Side-chain changes in a minibinder against ferredoxin:thioredoxin reductase

Target sequence: MSMADERVAKRIAKLRSDAAAGGYALNPDERFLEALVEGMLANLDRYGMETCPCRLFTGAPEDNRDIVCPCVYRDDDLAEYGACFCALYVSGNWDARRQVPERRPPLSERNKKKEAGGPVGSALPYPVWRCGVCGYLCAANNPPRVCPVCKAAADRFERFI

Starting binder sequence: SRREEIKRALEEFLSRPRTRAELEEFLRRMGVSPQTARRLSFIKFNFPGISIEKLAELVEAEQ

Here is the predicted structure of the unmutated complex.
Amino acid sequence: MSMADERVAKRIAKLRSDAAAGGYALNPDERFLEALVEGMLANLDRYGMETCPCRLFTGAPEDNRDIVCPCVYRDDDLAEYGACFCALYVSGNWDARRQVPERRPPLSERNKKKEAGGPVGSALPYPVWRCGVCGYLCAANNPPRVCPVCKAAADRFERFI
Amino acid sequence: SRREEIKRALEEFLSRPRTRAELEEFLRRMGVSPQTARRLSFIKFNFPGISIEKLAELVEAEQ
């Protein structure tokens, strides 16, 4: 067994454990499940985010948080169609022939929401601090004593929001 | 074998640059269900390192 095969097997084992703990079931087709997990791990390596292997990564990384697995659409798709979009997660009424339409808004629509100035930046529960040296952001009543990324002292932090 | 036929067809198709949508349509013409064709096309597009042999295996499983 190669190191890559061990990585995929370990990830599948973790997915099974997490799914069981959350009351979810995974796709019973082992070969398809393996291909999905390979795609998720490739996305993790490429983008730093374990995004859905059946969706397109578009725009900036922050534009793709909605499709980090498990995606924000999973539970609605499970309830309505019996599977998530990629069919990693399935329910008891799963039918492989049944279509799962793409619920995700197009990037232009998602960007309109950001441009409309949603609740972010209006009434946050904590101030947001930015390290002036490396750009690390955190939300707390006070900046950290030492930046965890670049080790700069707290006096290098500025109120960001 | 059926898998070898599928593999050869995929190799020939993918020997030239293709879009995800073109691969999806190609897979549908090979008899893959619409939803599986979409899923496999995205997997290949997002994970180019997946081998054509493995892709052919997944296509054959739809037969």
């Amino acid at each position: 067994m190669s190191m890559a095969d061990e990585r995929v097997a370990k990830r599948i084992a973790k997915l099974r454990s997490d799914a069981a703990a959350g009351g979810y079931a995974l796709n019973p087709d082992e070969r398809f499940l393996e291909a999905l997990v390979e795609g998720m791990l490739a996305n993790l390596d490429r983008y730093g985010m374990e995004t859905c292997p059946c969706r397109l990564f578009t725009g900036a990384p922050e534009d793709n948080r909605d499709i980090v697995c498990p995606c924000v659409y999973r539970d609605d798709d499970l309830a309505e169609y019996g599977a998530c979009f990629c069919a990693l997660y399935v329910s008891g009424n799963w039918d492989a022939r049944r279509q799962v339409p793409e619920r995700r808004p197009p990037l232009s629509e998602r960007n309109k929401k950001k441009e409309a100035g949603g609740p972010v930046g209006s009434a946050l529960p904590y101030p947001v601090w930015r390290c002036g040296v490396c750009g690390y952001l955190c939300a707390a009543n006070n900046p950290p004593r030492v930046c965890p990324v670049c080790k700069a002292a707290a006096d290098r932090f500025e109120r960001f929001i | 074998s059926r898998r070898e036929e599928i593999k050869r067809a995929l190799e020939e198709f993918l020997s030239r640059p293709r879009t995800r949508a073109e691969l999806e349509e190609f897979l549908r013409r090979m008899g893959v269900s619409p939803q599986t064709a979409r899923r496999l096309s995205f997997i290949k597009f997002n994970f180019p390192g997946i081998s054509i042999e493995k892709l052919a295996e997944l296509v054959e499983a739809e037969q």

The target was ferredoxin:thioredoxin reductase, or possibly one domain of it, and the binder was a helical protein of 63 residues. One side of the target site was helical, with nonpolar Phe32, Ala35, Leu36 and Ala42 set among charged Arg31, Glu34, Glu38 and Arg46. The rest was made of loops, including Cys52 to Leu56, Phe85 to Ala87 and Ala96 to Val100.

All structures and outcomes here were computed, and none was confirmed by experiment. Each variant was made from, and compared with, the best design up to that point, called the working design. Initially this was the starting binder, which could not be placed reliably on the target.

Introducing Lys54→Glu into the binder's fourth helix was predicted to weaken binding. The change reversed a charge, but neither version had a dependable position on the target, so contacts could not explain the result.

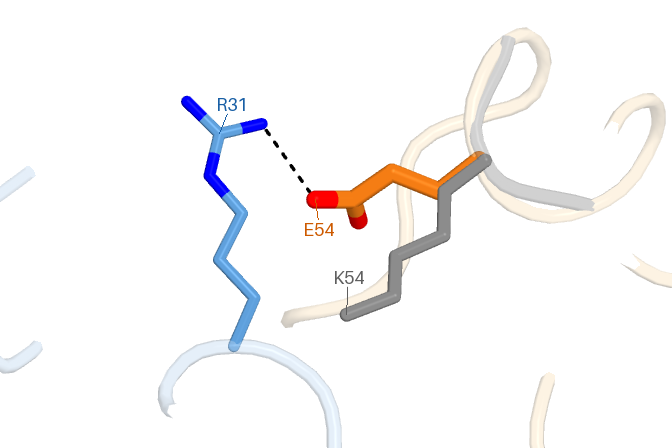
Lys54→Glu near target Arg31, with the old binder laid onto the new pose; close-ups show the old side chain in gray, the new in orange and target residues in blue. Here and below, any dashes link polar atoms that lie close in one sampled model; the discussion ignores those that don't recur across predictions.

With Lys54→Arg present, the binder's hold was expected to loosen. Arginine kept the positive charge in a broader, flatter group, but the placement remained too uncertain to interpret.

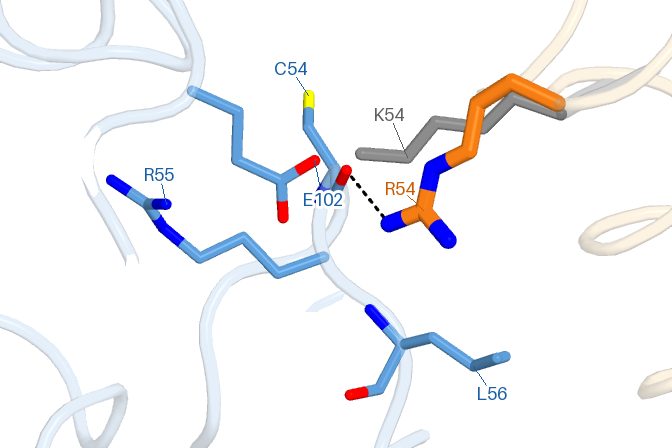
Lys54→Arg with target Cys54, Arg55, Leu56 and Glu102, the old binder overlaid on the new pose.

The Lys54→Asn variant was modelled as a worse binder than the working design. This shorter, neutral side chain also left the complex ill defined, and the binder kept Lys54.

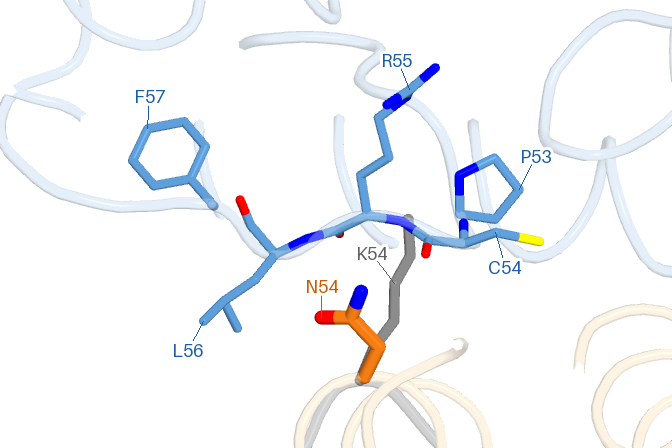
Lys54→Asn with target Pro53 to Phe57, the old binder overlaid on the new pose.

Adding Gln35→Ala to the binder's third helix was predicted to make binding far tighter. The binder now took up a well-defined position, with its Ala35 against target Arg97 and Gln99. A methyl group probably fitted close to this loop where the longer, polar glutamine could not. The variant became the working design.

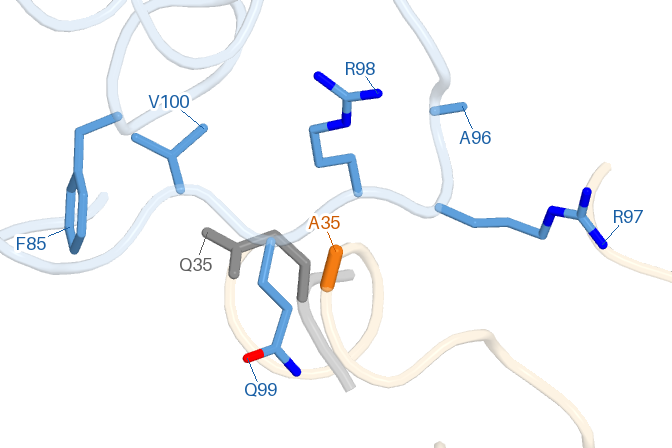
Gln35→Ala with target Phe85 and Ala96 to Val100.

Once Pro48→Thr was placed in the loop after the binder's third helix, the computed hold loosened greatly. Proline had only grazed target Arg46, and threonine grazed Ala42 and Arg46. The losses lay elsewhere: binder Ser33 left target Arg97, binder Asn46 left target Asn43, and binder Lys54 lost its salt bridge to target Glu38. Proline restricts the backbone, so it may have served by holding other residues in register. It was retained.

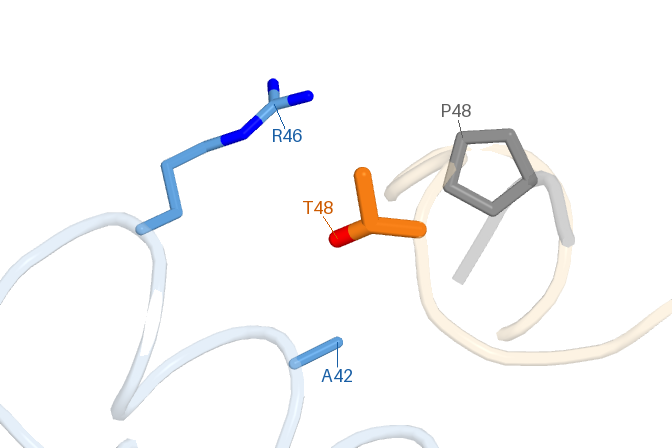
Pro48→Thr with target Ala42 and Arg46.

The Arg39→Ile variant, altered in the third helix, was predicted to be a far worse binder than the working design. Binder Arg39 had lain against target Phe32, Cys54, Cys86 and Ala87 while hydrogen bonding to the backbone of Phe85, Ala96 and Arg98. Isoleucine has neither that reach nor any side-chain donors, which probably explained why no reliable complex emerged.

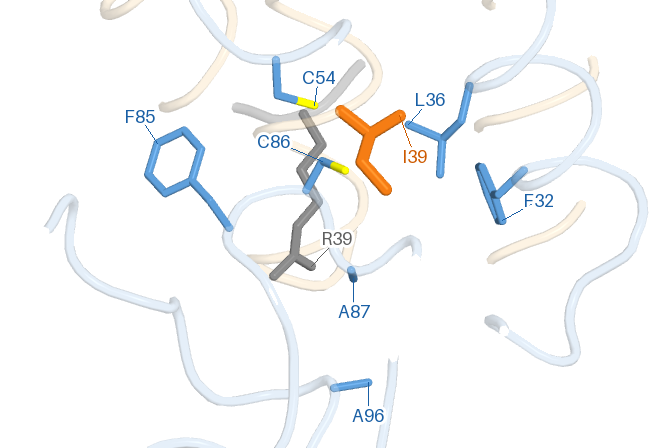
Arg39→Ile with target Phe32, Leu36, Cys54, Phe85 to Ala87 and Ala96.

Introducing Phe42→Met into the same helix was expected to tighten binding. Methionine met the same target residues as phenylalanine, Cys54, Arg55 and Leu56, while binder Ala35 lost its contact with target Arg97. The contacts alone therefore did not explain the gain, though a flexible thioether chain may have followed the loop's surface better than a rigid ring. The working design now carried both Gln35→Ala and Phe42→Met.

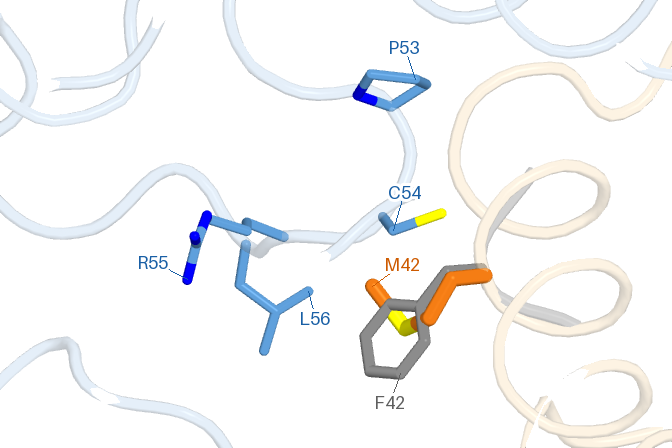
Phe42→Met with target Pro53, Cys54, Arg55 and Leu56.

With Phe47→Lys in the binder's loop, the predicted hold became much looser. The ring had rested on target Glu38 and Ala42, whereas lysine merely brushed Arg46 and formed no salt bridge with Glu38. Binder Ala35 and Pro48 gained contacts with target Arg97 and Ala42, respectively, but binder Met42 parted from target Arg55 and Leu56, and binder Phe45 also left Leu56. The ring seemed to brace the neighboring interface, and it was kept.

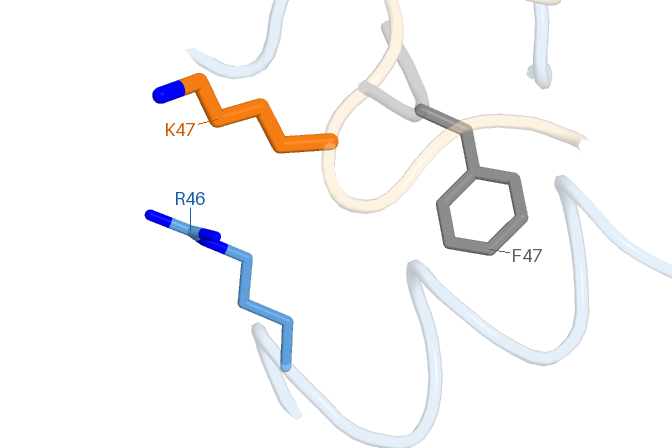
Phe47→Lys near target Arg46, the old binder overlaid on the new pose.

The Ile50→Met variant was computed to be about as good a binder as the working design. In the binder's loop, isoleucine had only skimmed target Ala35 and Glu38, and methionine skimmed Ala35 alone. Exchanging nonpolar side chains at the edge of the interface apparently mattered little, and the change was not carried forward.

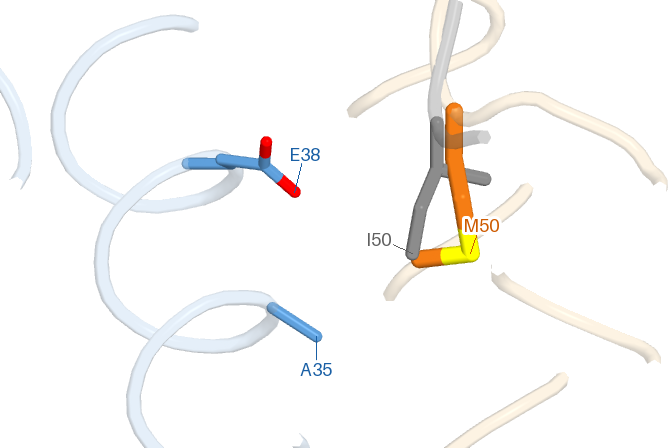
Ile50→Met with target Ala35 and Glu38.

Adding Arg39→Tyr to the binder was predicted to make binding far weaker. In the working design, arginine touched target Phe32, Cys54 and Ala87 and hydrogen bonded to the backbone of Ala96 and Arg98. With tyrosine, the binder's placement became uncertain. One hydroxyl on a rigid ring presumably could not replace a guanidinium group on a flexible stem.

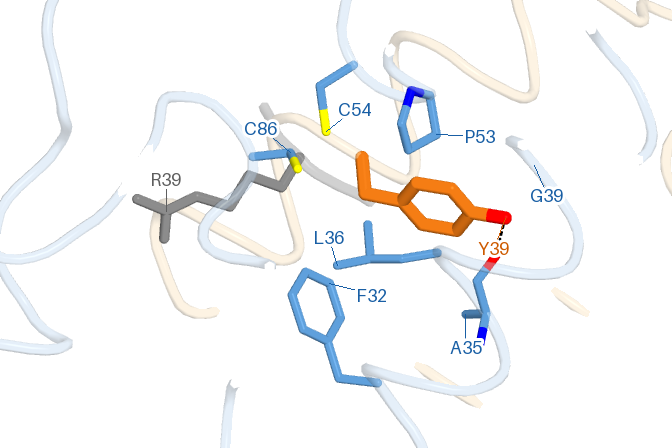
Arg39→Tyr with target residues including Phe32, Leu36, Cys54 and Cys86.

When Lys54→Val was present, the modelled hold loosened sharply. Binder Lys54 had lain along target Arg31 and Ala35 and formed salt bridges with Glu34 and Glu38, whereas valine scarcely reached Arg31. Binder Arg38 and Phe47 gained contacts with target Phe85 and Gly39, respectively, while binder Asn46 left target Asn43. Lysine's packing and ion pairs apparently outweighed any repulsion from the nearby positive charge of target Arg31, and lysine stayed.

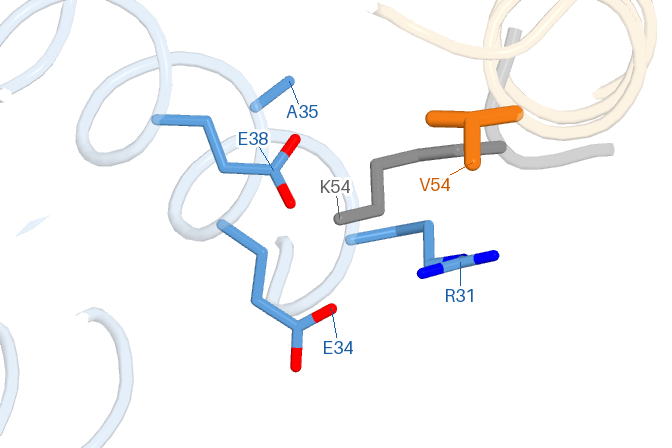
Lys54→Val with target Arg31, Glu34, Ala35 and Glu38.

The Leu40→Gln variant was expected to bind far worse than the working design. From the binder's third helix, leucine had pressed against target Phe32, and with glutamine no dependable arrangement was found. A polar amide was probably a poor cover for that aromatic surface.

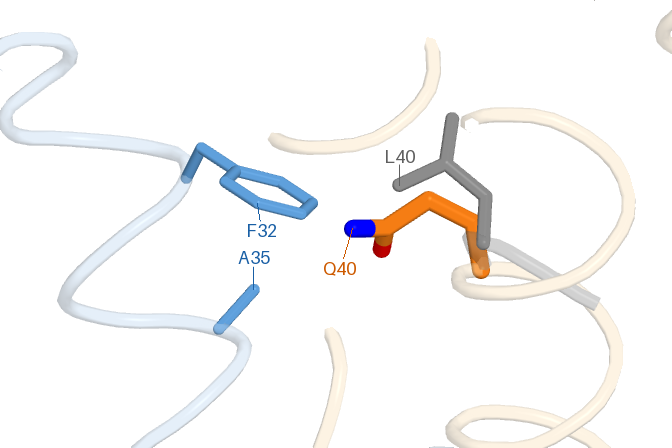
Leu40→Gln with target Phe32 and Ala35, the variant overlaid on the earlier design's pose.

Introducing Ala35→Leu into the binder was predicted to weaken binding greatly. Alanine had sat against target Gln99, but leucine found no consistent partner. The binder shifted, separating its Ser33 from target Arg97 and its Glu57 from target Arg31. Together with the original glutamine, this suggested that the position had little room for a larger side chain, polar or not.

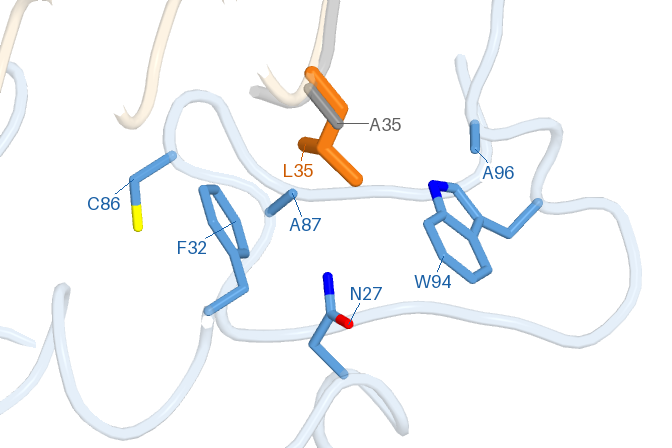
Ala35→Leu with target Asn27, Phe32, Cys86, Ala87, Trp94 and Ala96, the old binder overlaid on the new pose.

With Ile43→Phe in the third helix, the binder's hold was expected to be far looser. Isoleucine had fitted against target Phe32, Ala35 and Leu36, while the variant could not be positioned with confidence. Both side chains are hydrophobic, so the ring's size and shape were the likely difficulty.

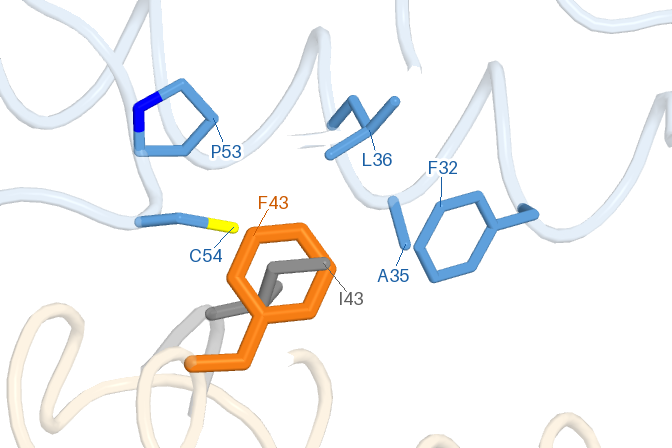
Ile43→Phe with target Phe32, Ala35, Leu36, Pro53 and Cys54.

The Ala35→Gly variant was modelled as a much worse binder than the working design. Glycine exchanged alanine's contact with target Gln99 for a hydrogen bond between its own backbone and that of target Arg97. Binder Arg38 gained a hydrogen bond to target Gln99, and binder Arg39 and Met42 reached target Trp94 and Phe85, respectively. However, Met42 left target Arg55 and Leu56, and binder Ile43 left target Ala35. The new contacts apparently did not repay the lost packing, and glycine may also have made the helix less stable.

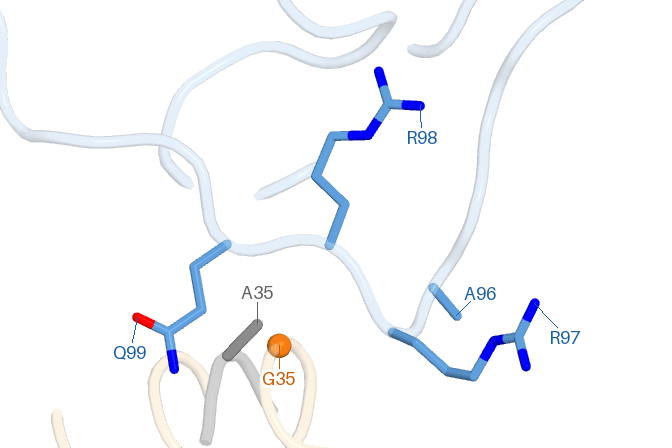
Ala35→Gly with target Ala96 to Gln99.

Adding Arg39→Phe to the binder was computed to make binding far weaker. Arginine's contacts with target Phe32, Cys54 and Ala87 and its bonds to the loop backbone gave way to an ill-defined complex. As with isoleucine and tyrosine, bulk seemed no substitute for well-placed hydrogen-bond donors.

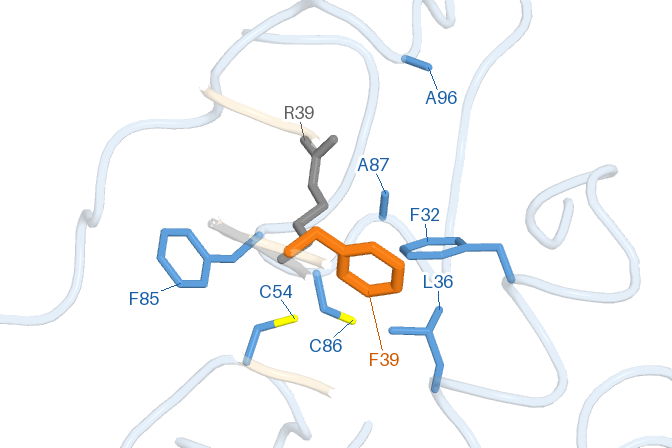
Arg39→Phe with target Phe32, Leu36, Cys54, Phe85 to Ala87 and Ala96, the variant overlaid on the earlier design's pose.

The best design of the series carried Gln35→Ala and Phe42→Met. Its interface was modelled with confidence, and it was predicted to bind far better than the starting binder.

Final binder sequence: SRREEIKRALEEFLSRPRTRAELEEFLRRMGVSPATARRLSMIKFNFPGISIEKLAELVEAEQ

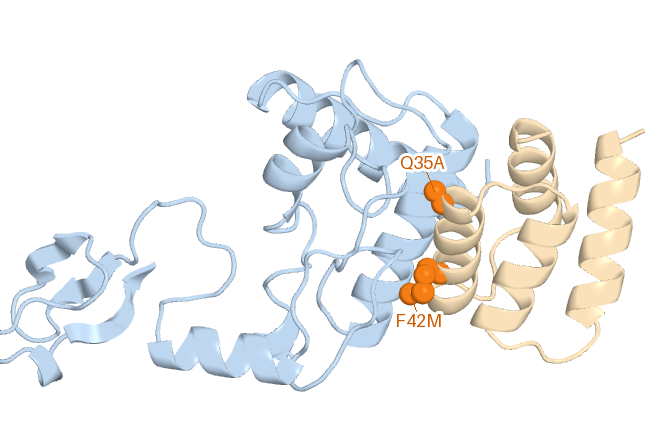
The whole final complex, with the target in pale blue, the binder in pale orange and the side chains that differ from the start as orange spheres.

The predictions favored an interface built on the binder's third helix. It called for alanine at position 35 beside target Gln99, and arginine at 39 to reach the backbone of target Ala96 and Arg98. Aliphatic Leu40 and Ile43 of the binder covered the patch around target Phe32, and methionine at 42 was preferred to phenylalanine against target Cys54 to Leu56. Beyond that helix, the predictions favored an aromatic ring at 47, proline at 48 and a lysine at 54 that paired with target Glu34 and Glu38, while position 50 accepted isoleucine or methionine. Binder Asn46 hydrogen bonded to the backbone of target Pro53 and Arg55, and binder Glu57 formed a salt bridge with target Arg31, although neither binder residue was varied.

By the same predictions, the choices to avoid in the binder were a large side chain or glycine at 35, aliphatic or aromatic replacements at 39, a polar amide at 40, a bulky ring at 43, a positive charge in place of the ring at 47, and threonine at 48. At 54, every replacement tried fared worse than lysine.